Target, a bacterial MarR family protein: MSGRFRYRRVYDDASSADEARVLVDRVWPRGVRKEELDLTEWLREVAPSTELRQWYSHQPEKFAEFRRRYRAQLRAPDRRRAVEHLDELARRGDVVLLTATRDADHSQAAVLAEWLNERQP

Starting design, a 71-residue minibinder: QYTPEEYPIALKMIADEAKDDAELVESEDLAAGVKSTPAQRAQRRQRRRQQRRQRYQQARRQYLQALRQAQ

Modelled complex:
């Protein structure tokens, strides 16, 4: 069975018992306790570079350029292991990518979910 | 197989990680539910720098190899 990638805010999420729950923020969400997230894993290695994150600063008008740059980063050799790991999780079941970002639809988690789903057979 | 432009992106991203070392060490404590001493945090930052240097050199070697193969 192949799963598909979805994304949600850590604060808006309603858990499913049979999904892998992967936090894809580079830093731990402030004010969030570990037990509240029911994480399978914190995979910060897949997050955008610090420079890209700071440049974007969650400004929606920059989203198209942010998406283009982040997708290029995801193709880089140093992201390979993290990306392959996510693909492996998706072969076992559904995967939800979690982020603390207020506007999840304009977040790295949304771009990542989209990109990973495009790579599925 | 990676294109020549993908390796410079990787090298830049590896180098960029240095900007976060202190924040990442703090985040690791939060995720593990522990409180590290300043000395323990400094040791982890130092180990992270060493590992990052090794990853950078490995990626640089792969880049130079890819350039030679593209001749």
């Amino acid at each position: 069975m192949s799963g598909r990638f979805r994304y949600r805010r850590v604060y808006d999420d309603a858990s499913s018992a049979d999904e892998a729950r992967v936090l894809v923020d580079r830093v731990w969400p402030r004010g969030v306790r570990k037990e509240e997230l029911d994480l399978t894993e914190w995979l910060r290695e897949v997050a955008p570079s610090t420079e890209l994150r700071q440049w974007y600063s969650h400004q929606p008008e920059k989203f198209a350029e942010f998406r283009r740059r982040y997708r290029a980063q995801l193709r880089a050799p140093d992201r390979r292991r993290a990306v392959e790991h996510l693909d492996e999780l998706a072969r076992r079941g559904d995967v939800v990518l979690l982020t603390a970002t207020r506007d999840a639809d304009h977040s790295q988690a949304a771009v990542l979910a989209e990109w990973l789903n495009e790579r599925q057979p | 197989q990676y294109t020549p432009e993908e390796y410079p992106i990787a090298l830049k991203m590896i180098a960029d990680e240095a900007k976060d070392d202190a924040e990442l060490v703090e985040s690791e404590d939060l995720a593990a539910g522990v409180k590290s001493t300043p000395a323990q945090r400094a040791q982890r930052r130092q180990r992270r720098r060493q590992q990052r240097r090794q990853r950078y050199q490995q990626a640089r070697r792969q880049y130079l190899q890819a350039l030679r193969q593209a001749q």

The binder lays its first helix across three parts of the target: a stretch from Q73 to R80, a polar middle around R26, T50, E51 and R53, and a hydrophobic patch of V27, W28 and W42, with R44 nearby. All structures here are computed, so every effect on binding is a prediction rather than a measurement. Each candidate is made from the running best, initially the starting design, and compared with it.

## Candidate 1

Binder Y7 rests on target P77, and binder I9 on target Q73. What do Y7->L and I9->T do together?

Prediction: The candidate is predicted to bind far worse, and it cannot be placed reliably on the target. Both side chains shrink, so lost packing is a plausible cause, though neither change is tested alone.

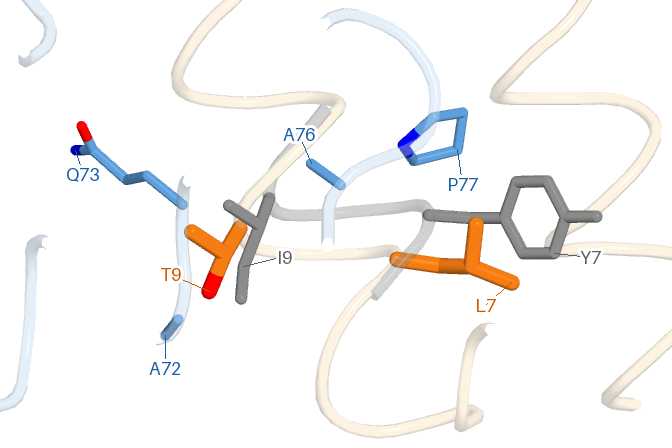
Y7->L and I9->T near target A72, Q73, A76 and P77, with old side chains gray, new ones orange and target residues blue. Each close-up shows one of several predicted models, with close polar atoms joined by dashes; the discussion ignores those that don't recur across predictions.

## Candidate 2

R47, in the binder's second helix, has no lasting contact with the target. What follows from R47->Q?

Prediction: Predicted binding is about the same, and the running best stays. Glutamine finds no steady partner either, which suggests that this charge matters little to the interface.

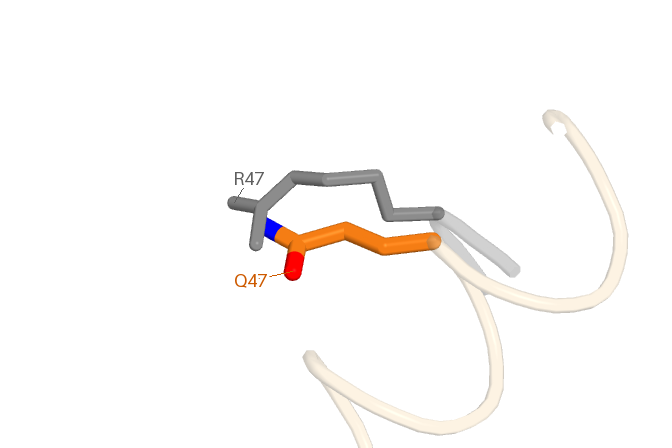
R47->Q, with no target residue near enough to draw.

## Candidate 3

Binder E28 forms a salt bridge with target R44. How does E28->G fare?

Prediction: Glycine is predicted to make binding worse, and the binder's position becomes uncertain. The change removes the acid that pairs with target R44, and glycine's flexibility may also loosen the helix.

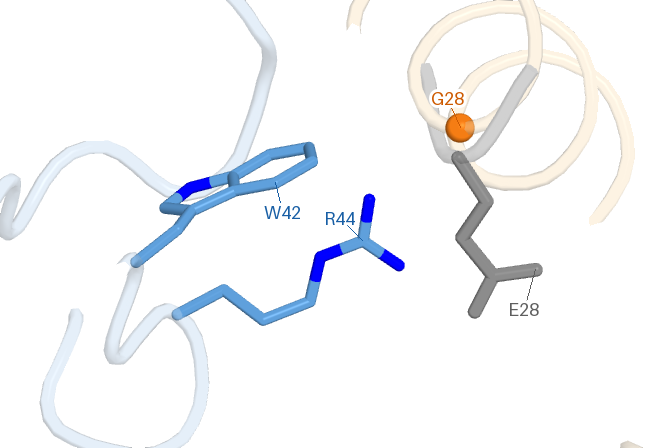
E28->G beside target W42 and R44.

## Candidate 4

E28->K reverses the charge of the binder residue paired with target R44. What is the effect?

Prediction: This candidate is also predicted to bind worse, with no dependable arrangement on the target. Lysine suits a helix but would repel arginine. The missing salt bridge is the simplest explanation covering both lysine and glycine.

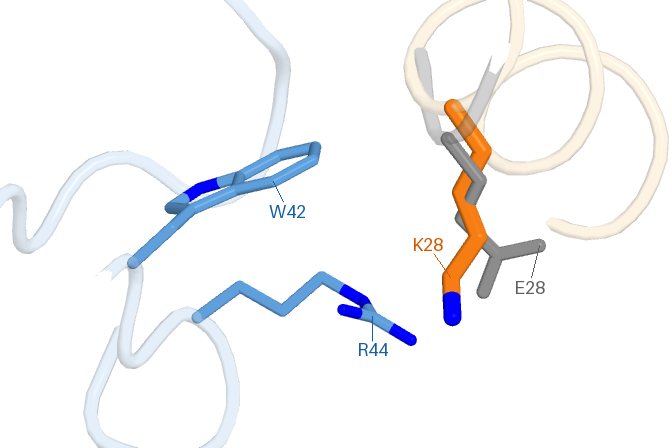
E28->K beside target W42 and R44.

## Candidate 5

Binder D16 lies against target T50 and E51 and hydrogen-bonds to their backbone, despite E51's like charge. Binder S27 touches target V27, W28 and W42 and hydrogen-bonds to the W28 backbone. What comes of D16->N with S27->A?

Prediction: The pair is predicted to bind far worse, and no trustworthy complex emerges. Alanine lacks serine's hydroxyl, and asparagine may accept backbone hydrogen bonds less well than aspartate. Either loss could outweigh any relief of charge repulsion.

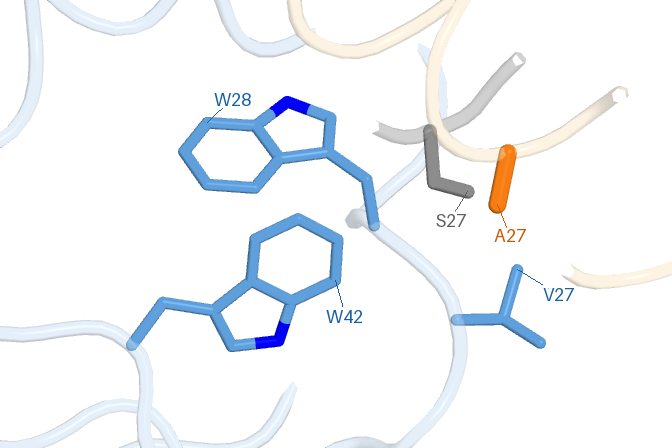
S27->A among target V27, W28 and W42.

## Candidate 6

Binder D20 forms salt bridges with target R26 and R53 and a hydrogen bond with T50, while binder S27 bonds to the target's W28 backbone. What happens with D20->P and S27->P?

Prediction: Far worse binding is predicted, without a clear placement. Proline can make none of these side-chain bonds and lacks the backbone NH that a helix needs, so the pair probably distorts the binding helix as well.

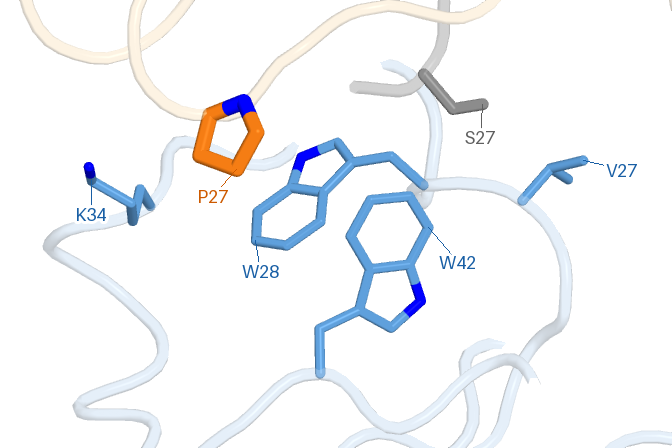
S27->P near target V27, W28, K34 and W42, with the candidate laid onto the earlier design's pose.

## Candidate 7

Binder L30 leans on target W28, whereas binder A32 has no regular partner. How do L30->A and A32->S affect the design?

Prediction: It is predicted to bind worse. A30 still reaches target W28, and S32 makes no steady contact. Alanine probably covers less of the tryptophan ring, although serine's weaker preference for helices could contribute.

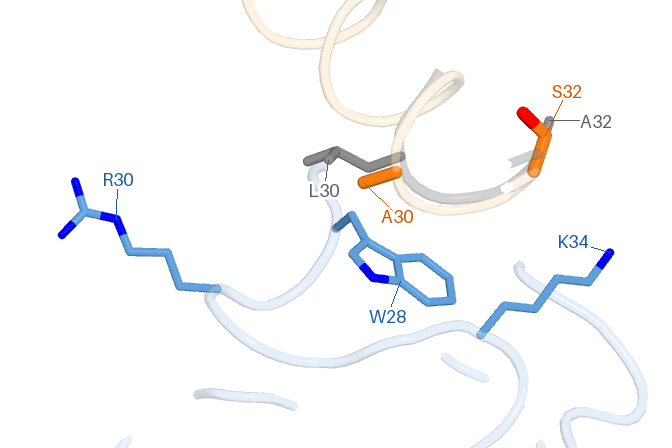
L30->A and A32->S near target W28, R30 and K34.

## Candidate 8

Binder A10 touches target D78, and binder M13 lies against target Q73 and R79. What results from A10->L with M13->E?

Prediction: Predicted binding is worse. L10 only grazes target D78, while E13 meets target S49 and brings a negative charge near D78. Binder Y2 loses target R80, and binder D16 loses its packing and backbone bond with target T50. Repulsion from glutamate or a poor fit of leucine may shift the helix, but the two effects cannot be separated.

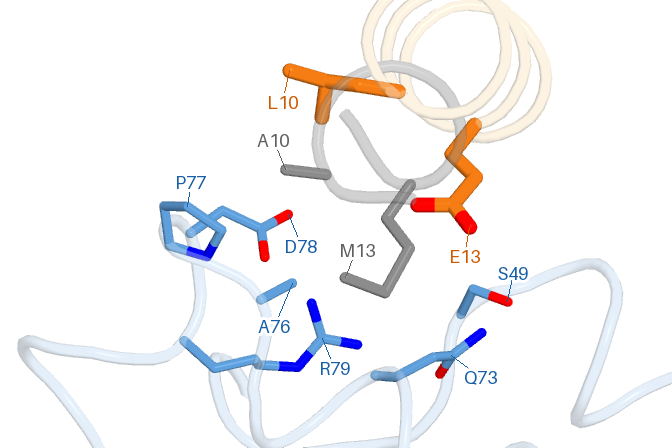
A10->L and M13->E with target S49, Q73, A76, P77, D78 and R79.

## Candidate 9

Binder A10 offers target D78 only a methyl group. What does A10->N do?

Prediction: The candidate is predicted to bind better and becomes the running best. N10 fits against target A76, P77 and D78 and hydrogen-bonds to the D78 backbone. Elsewhere, binder E17 gains a salt bridge with target R26, and binder Y2 leaves target R80. A short, neutral amide seems to suit this spot, bonding to the backbone without adding charge.

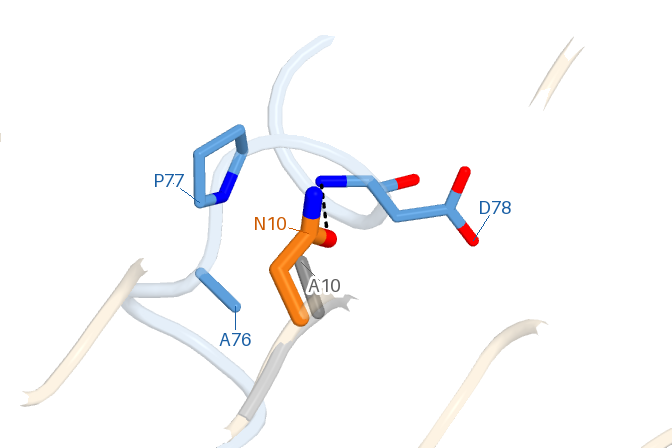
A10->N beside target A76, P77 and D78.

## Candidate 10

In the running best, Y2 rests on target P77, and S27 touches target V27 and bonds to the W28 backbone. What do Y2->S and S27->E bring?

Prediction: The design is predicted to bind far worse, and its pose is unresolved. Serine lacks the ring that meets the proline, and glutamate is longer than serine and cannot donate a hydrogen bond as a hydroxyl does. Either change could be responsible.

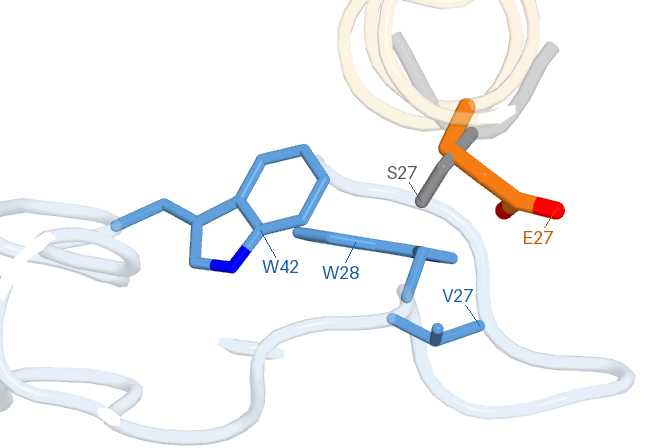
S27->E near target V27, W28 and W42.

## Candidate 11

Binder E23 touches target V27 and, in the running best, forms a salt bridge with target R53. How does E23->I compare?

Prediction: Better binding is predicted, so I23 joins N10 in the running best. Isoleucine keeps the contact with target V27. Binder K19 now meets target T50 and binder Q62 meets target P77, while the bridge from binder E17 to target R26 disappears. A hydrophobic neighbour for valine, along with the added packing, may be worth more than the lost salt bridges.

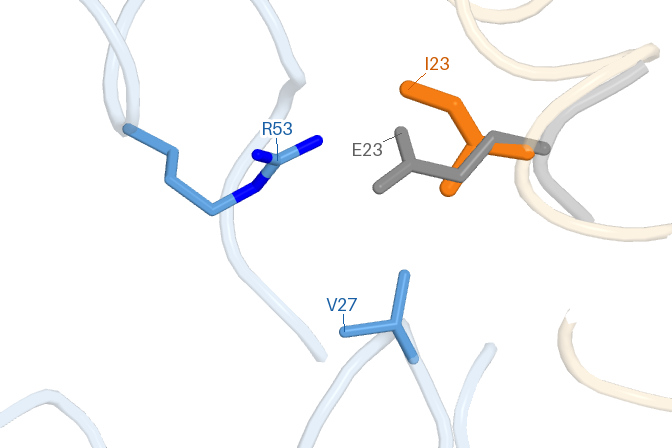
E23->I beside target V27 and R53.

## Candidate 12

Binder Y2, in the loop before the first helix, sits against target P77. What is the effect of Y2->F, which removes its hydroxyl?

Prediction: This candidate is predicted to bind far worse. F2 still touches target P77 and adds R80, while binder Q62 loses P77. The hydroxyl may help position the loop, but the contacts do not explain so large a drop.

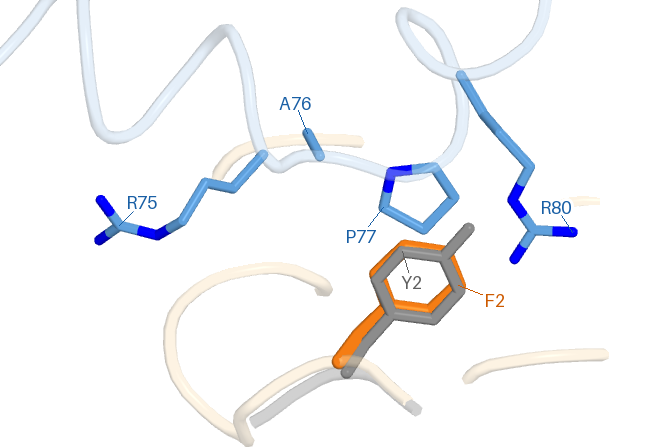
Y2->F with target R75, A76, P77 and R80.

## Candidate 13

Binder N10 contacts target A76, P77 and D78 and bonds to the D78 backbone. With I23 present, what does the reversal N10->A do?

Prediction: Restoring alanine makes predicted binding worse. A10 merely brushes those residues, and binder Q62 loses target P77, although binder S27 regains target W28 and W42. This supports the idea that asparagine's reach and hydrogen bond matter.

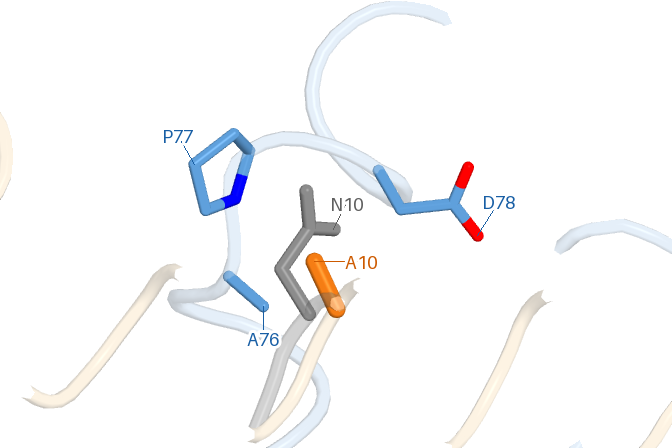
N10->A beside target A76, P77 and D78.

## Candidate 14

Binder N10 bonds to the backbone of target D78, an acidic residue. What happens when N10->R places a positive charge there?

Prediction: The design is predicted to bind worse. R10 lies against target D78 and forms a salt bridge with it, binder Y2 bonds to the D78 backbone, and binder S27 regains target W28. However, binder E6, Y7 and I9 lose target R75, P77 and Q73, respectively. The long side chain appears to gain its partner at its neighbours' expense.

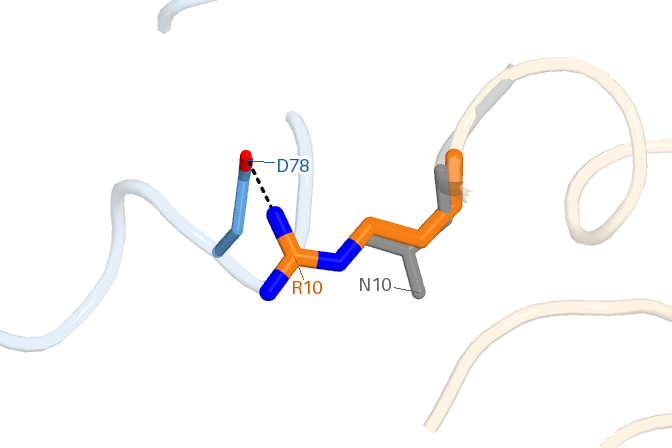
N10->R at target D78, with the old binder laid onto the new pose.

## Candidate 15

Binder K19 rests against target T50. How does K19->Q fare?

Prediction: Binding is predicted to be far worse. Q19 keeps the contact with target T50, while binder Q62 loses target P77. Lysine's charge may offset the nearby acids, binder D16 and target E51, but the contacts leave the size of the effect unexplained.

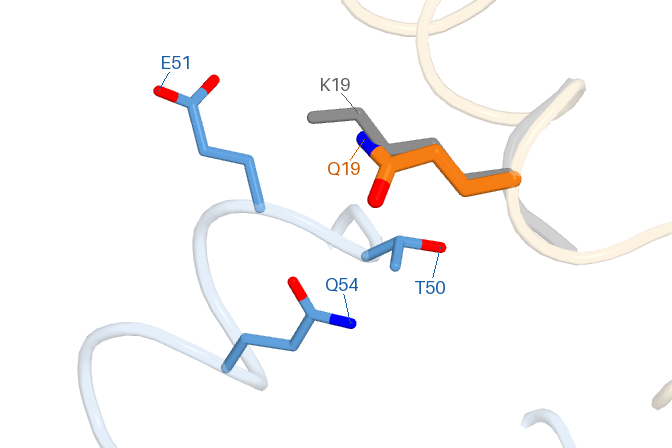
K19->Q near target T50, E51 and Q54.

## Candidate 16

Binder K12 makes a salt bridge with target E51. What follows from K12->F?

Prediction: With phenylalanine, the design is predicted to bind worse. The ring lies against target E51, and binder Y7 and Q62 both lose target P77. A nonpolar ring is probably a poor substitute for a positive charge beside a carboxylate.

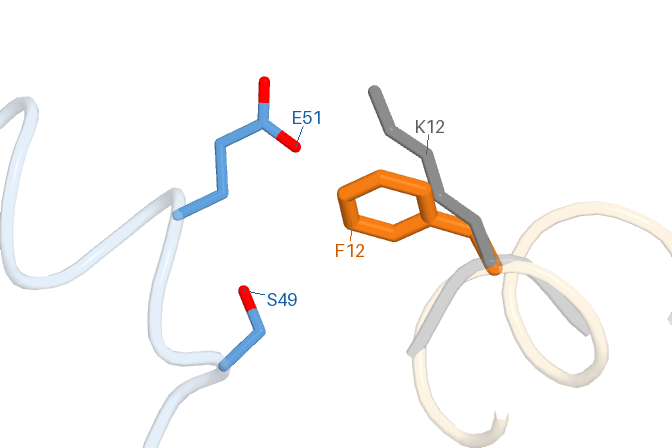
K12->F beside target S49 and E51.

## Candidate 17

Binder A31 sits against target W28 and W42. What does the larger side chain of A31->V do?

Prediction: Far worse binding is predicted. V31 touches both tryptophans, but binder S27 loses target V27 and binder Q62 loses target P77. The branched side chain may prop the helix away from a surface that leaves room for little more than a methyl group.

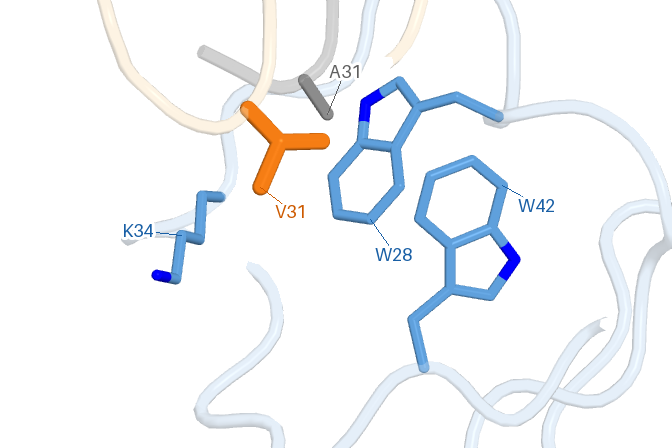
A31->V among target W28, K34 and W42.

## Candidate 18

Binder E6 lies against target R75 and forms a salt bridge with it, and binder L30 leans on target W28. What comes of E6->D with L30->I?

Prediction: The candidate is predicted to bind better, and both changes enter the running best. D6 only skims target R75, A76 and P77, I30 keeps target W28, and binder I23 loses target V27. Isoleucine may fit the tryptophan more closely, but the contacts do not account for the gain, and neither change can be credited alone.

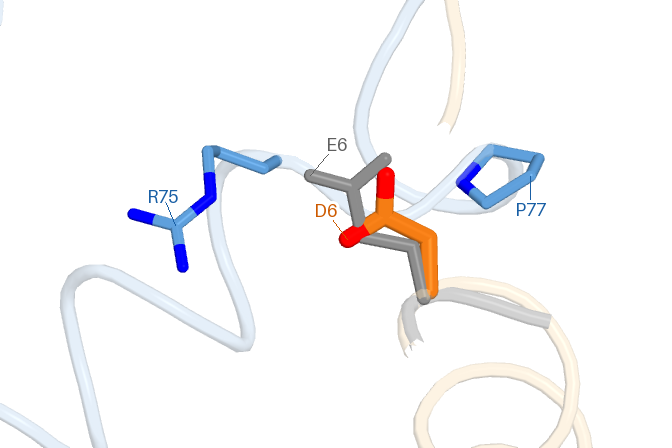
E6->D near target R75 and P77.

## The overall best

Candidate 18 carries E6->D, A10->N, E23->I and L30->I. It is predicted to bind far better than the starting design, and its interface is modelled with confidence.

Its sequence: QYTPEDYPINLKMIADEAKDDAILVESEDIAAGVKSTPAQRAQRRQRRRQQRRQRYQQARRQYLQALRQAQ

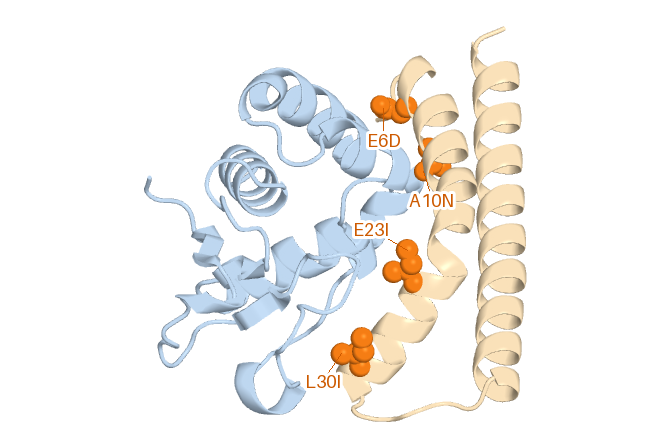
The whole final complex, with the target pale blue, the binder pale orange and the side chains that differ from the start as orange spheres.

## What this target wants

The predictions favor a continuous helix that matches each part of the site. Near target A76 to D78, they favor asparagine at binder position 10, where it bonds to the backbone, over alanine or arginine. Binder Y2 and Y7 rest on target P77, with binder I9 and M13 against target Q73. From the second helix, Q62 meets target P77 and R55 pairs with target D78.

In the polar middle, the favored design keeps complementary charges and hydrogen bonds: binder K12 with target E51, binder D16 with the target's T50 and E51 backbone, and binder D20 with target R26, R53 and T50. Lysine is preferred to glutamine at binder position 19, and isoleucine to glutamate at 23.

Around the target's tryptophans, the predictions favor keeping binder S27 and A31 small, with a larger aliphatic residue at 30 and an acid at 28 for target R44. The evidence for binder positions 6, 7, 9, 13, 16, 20, 27 and 30 comes only from paired changes, so their individual preferences are less certain.

The predictions argue against prolines within the binding stretch, extra bulk at binder position 31, phenylalanine at 2 or 12, and possibly another acid near target D78. Salt bridges need judging one by one: predicted binding falls when those at binder positions 12 and 28 are removed, yet rises in candidates that give up those at 6 and 23.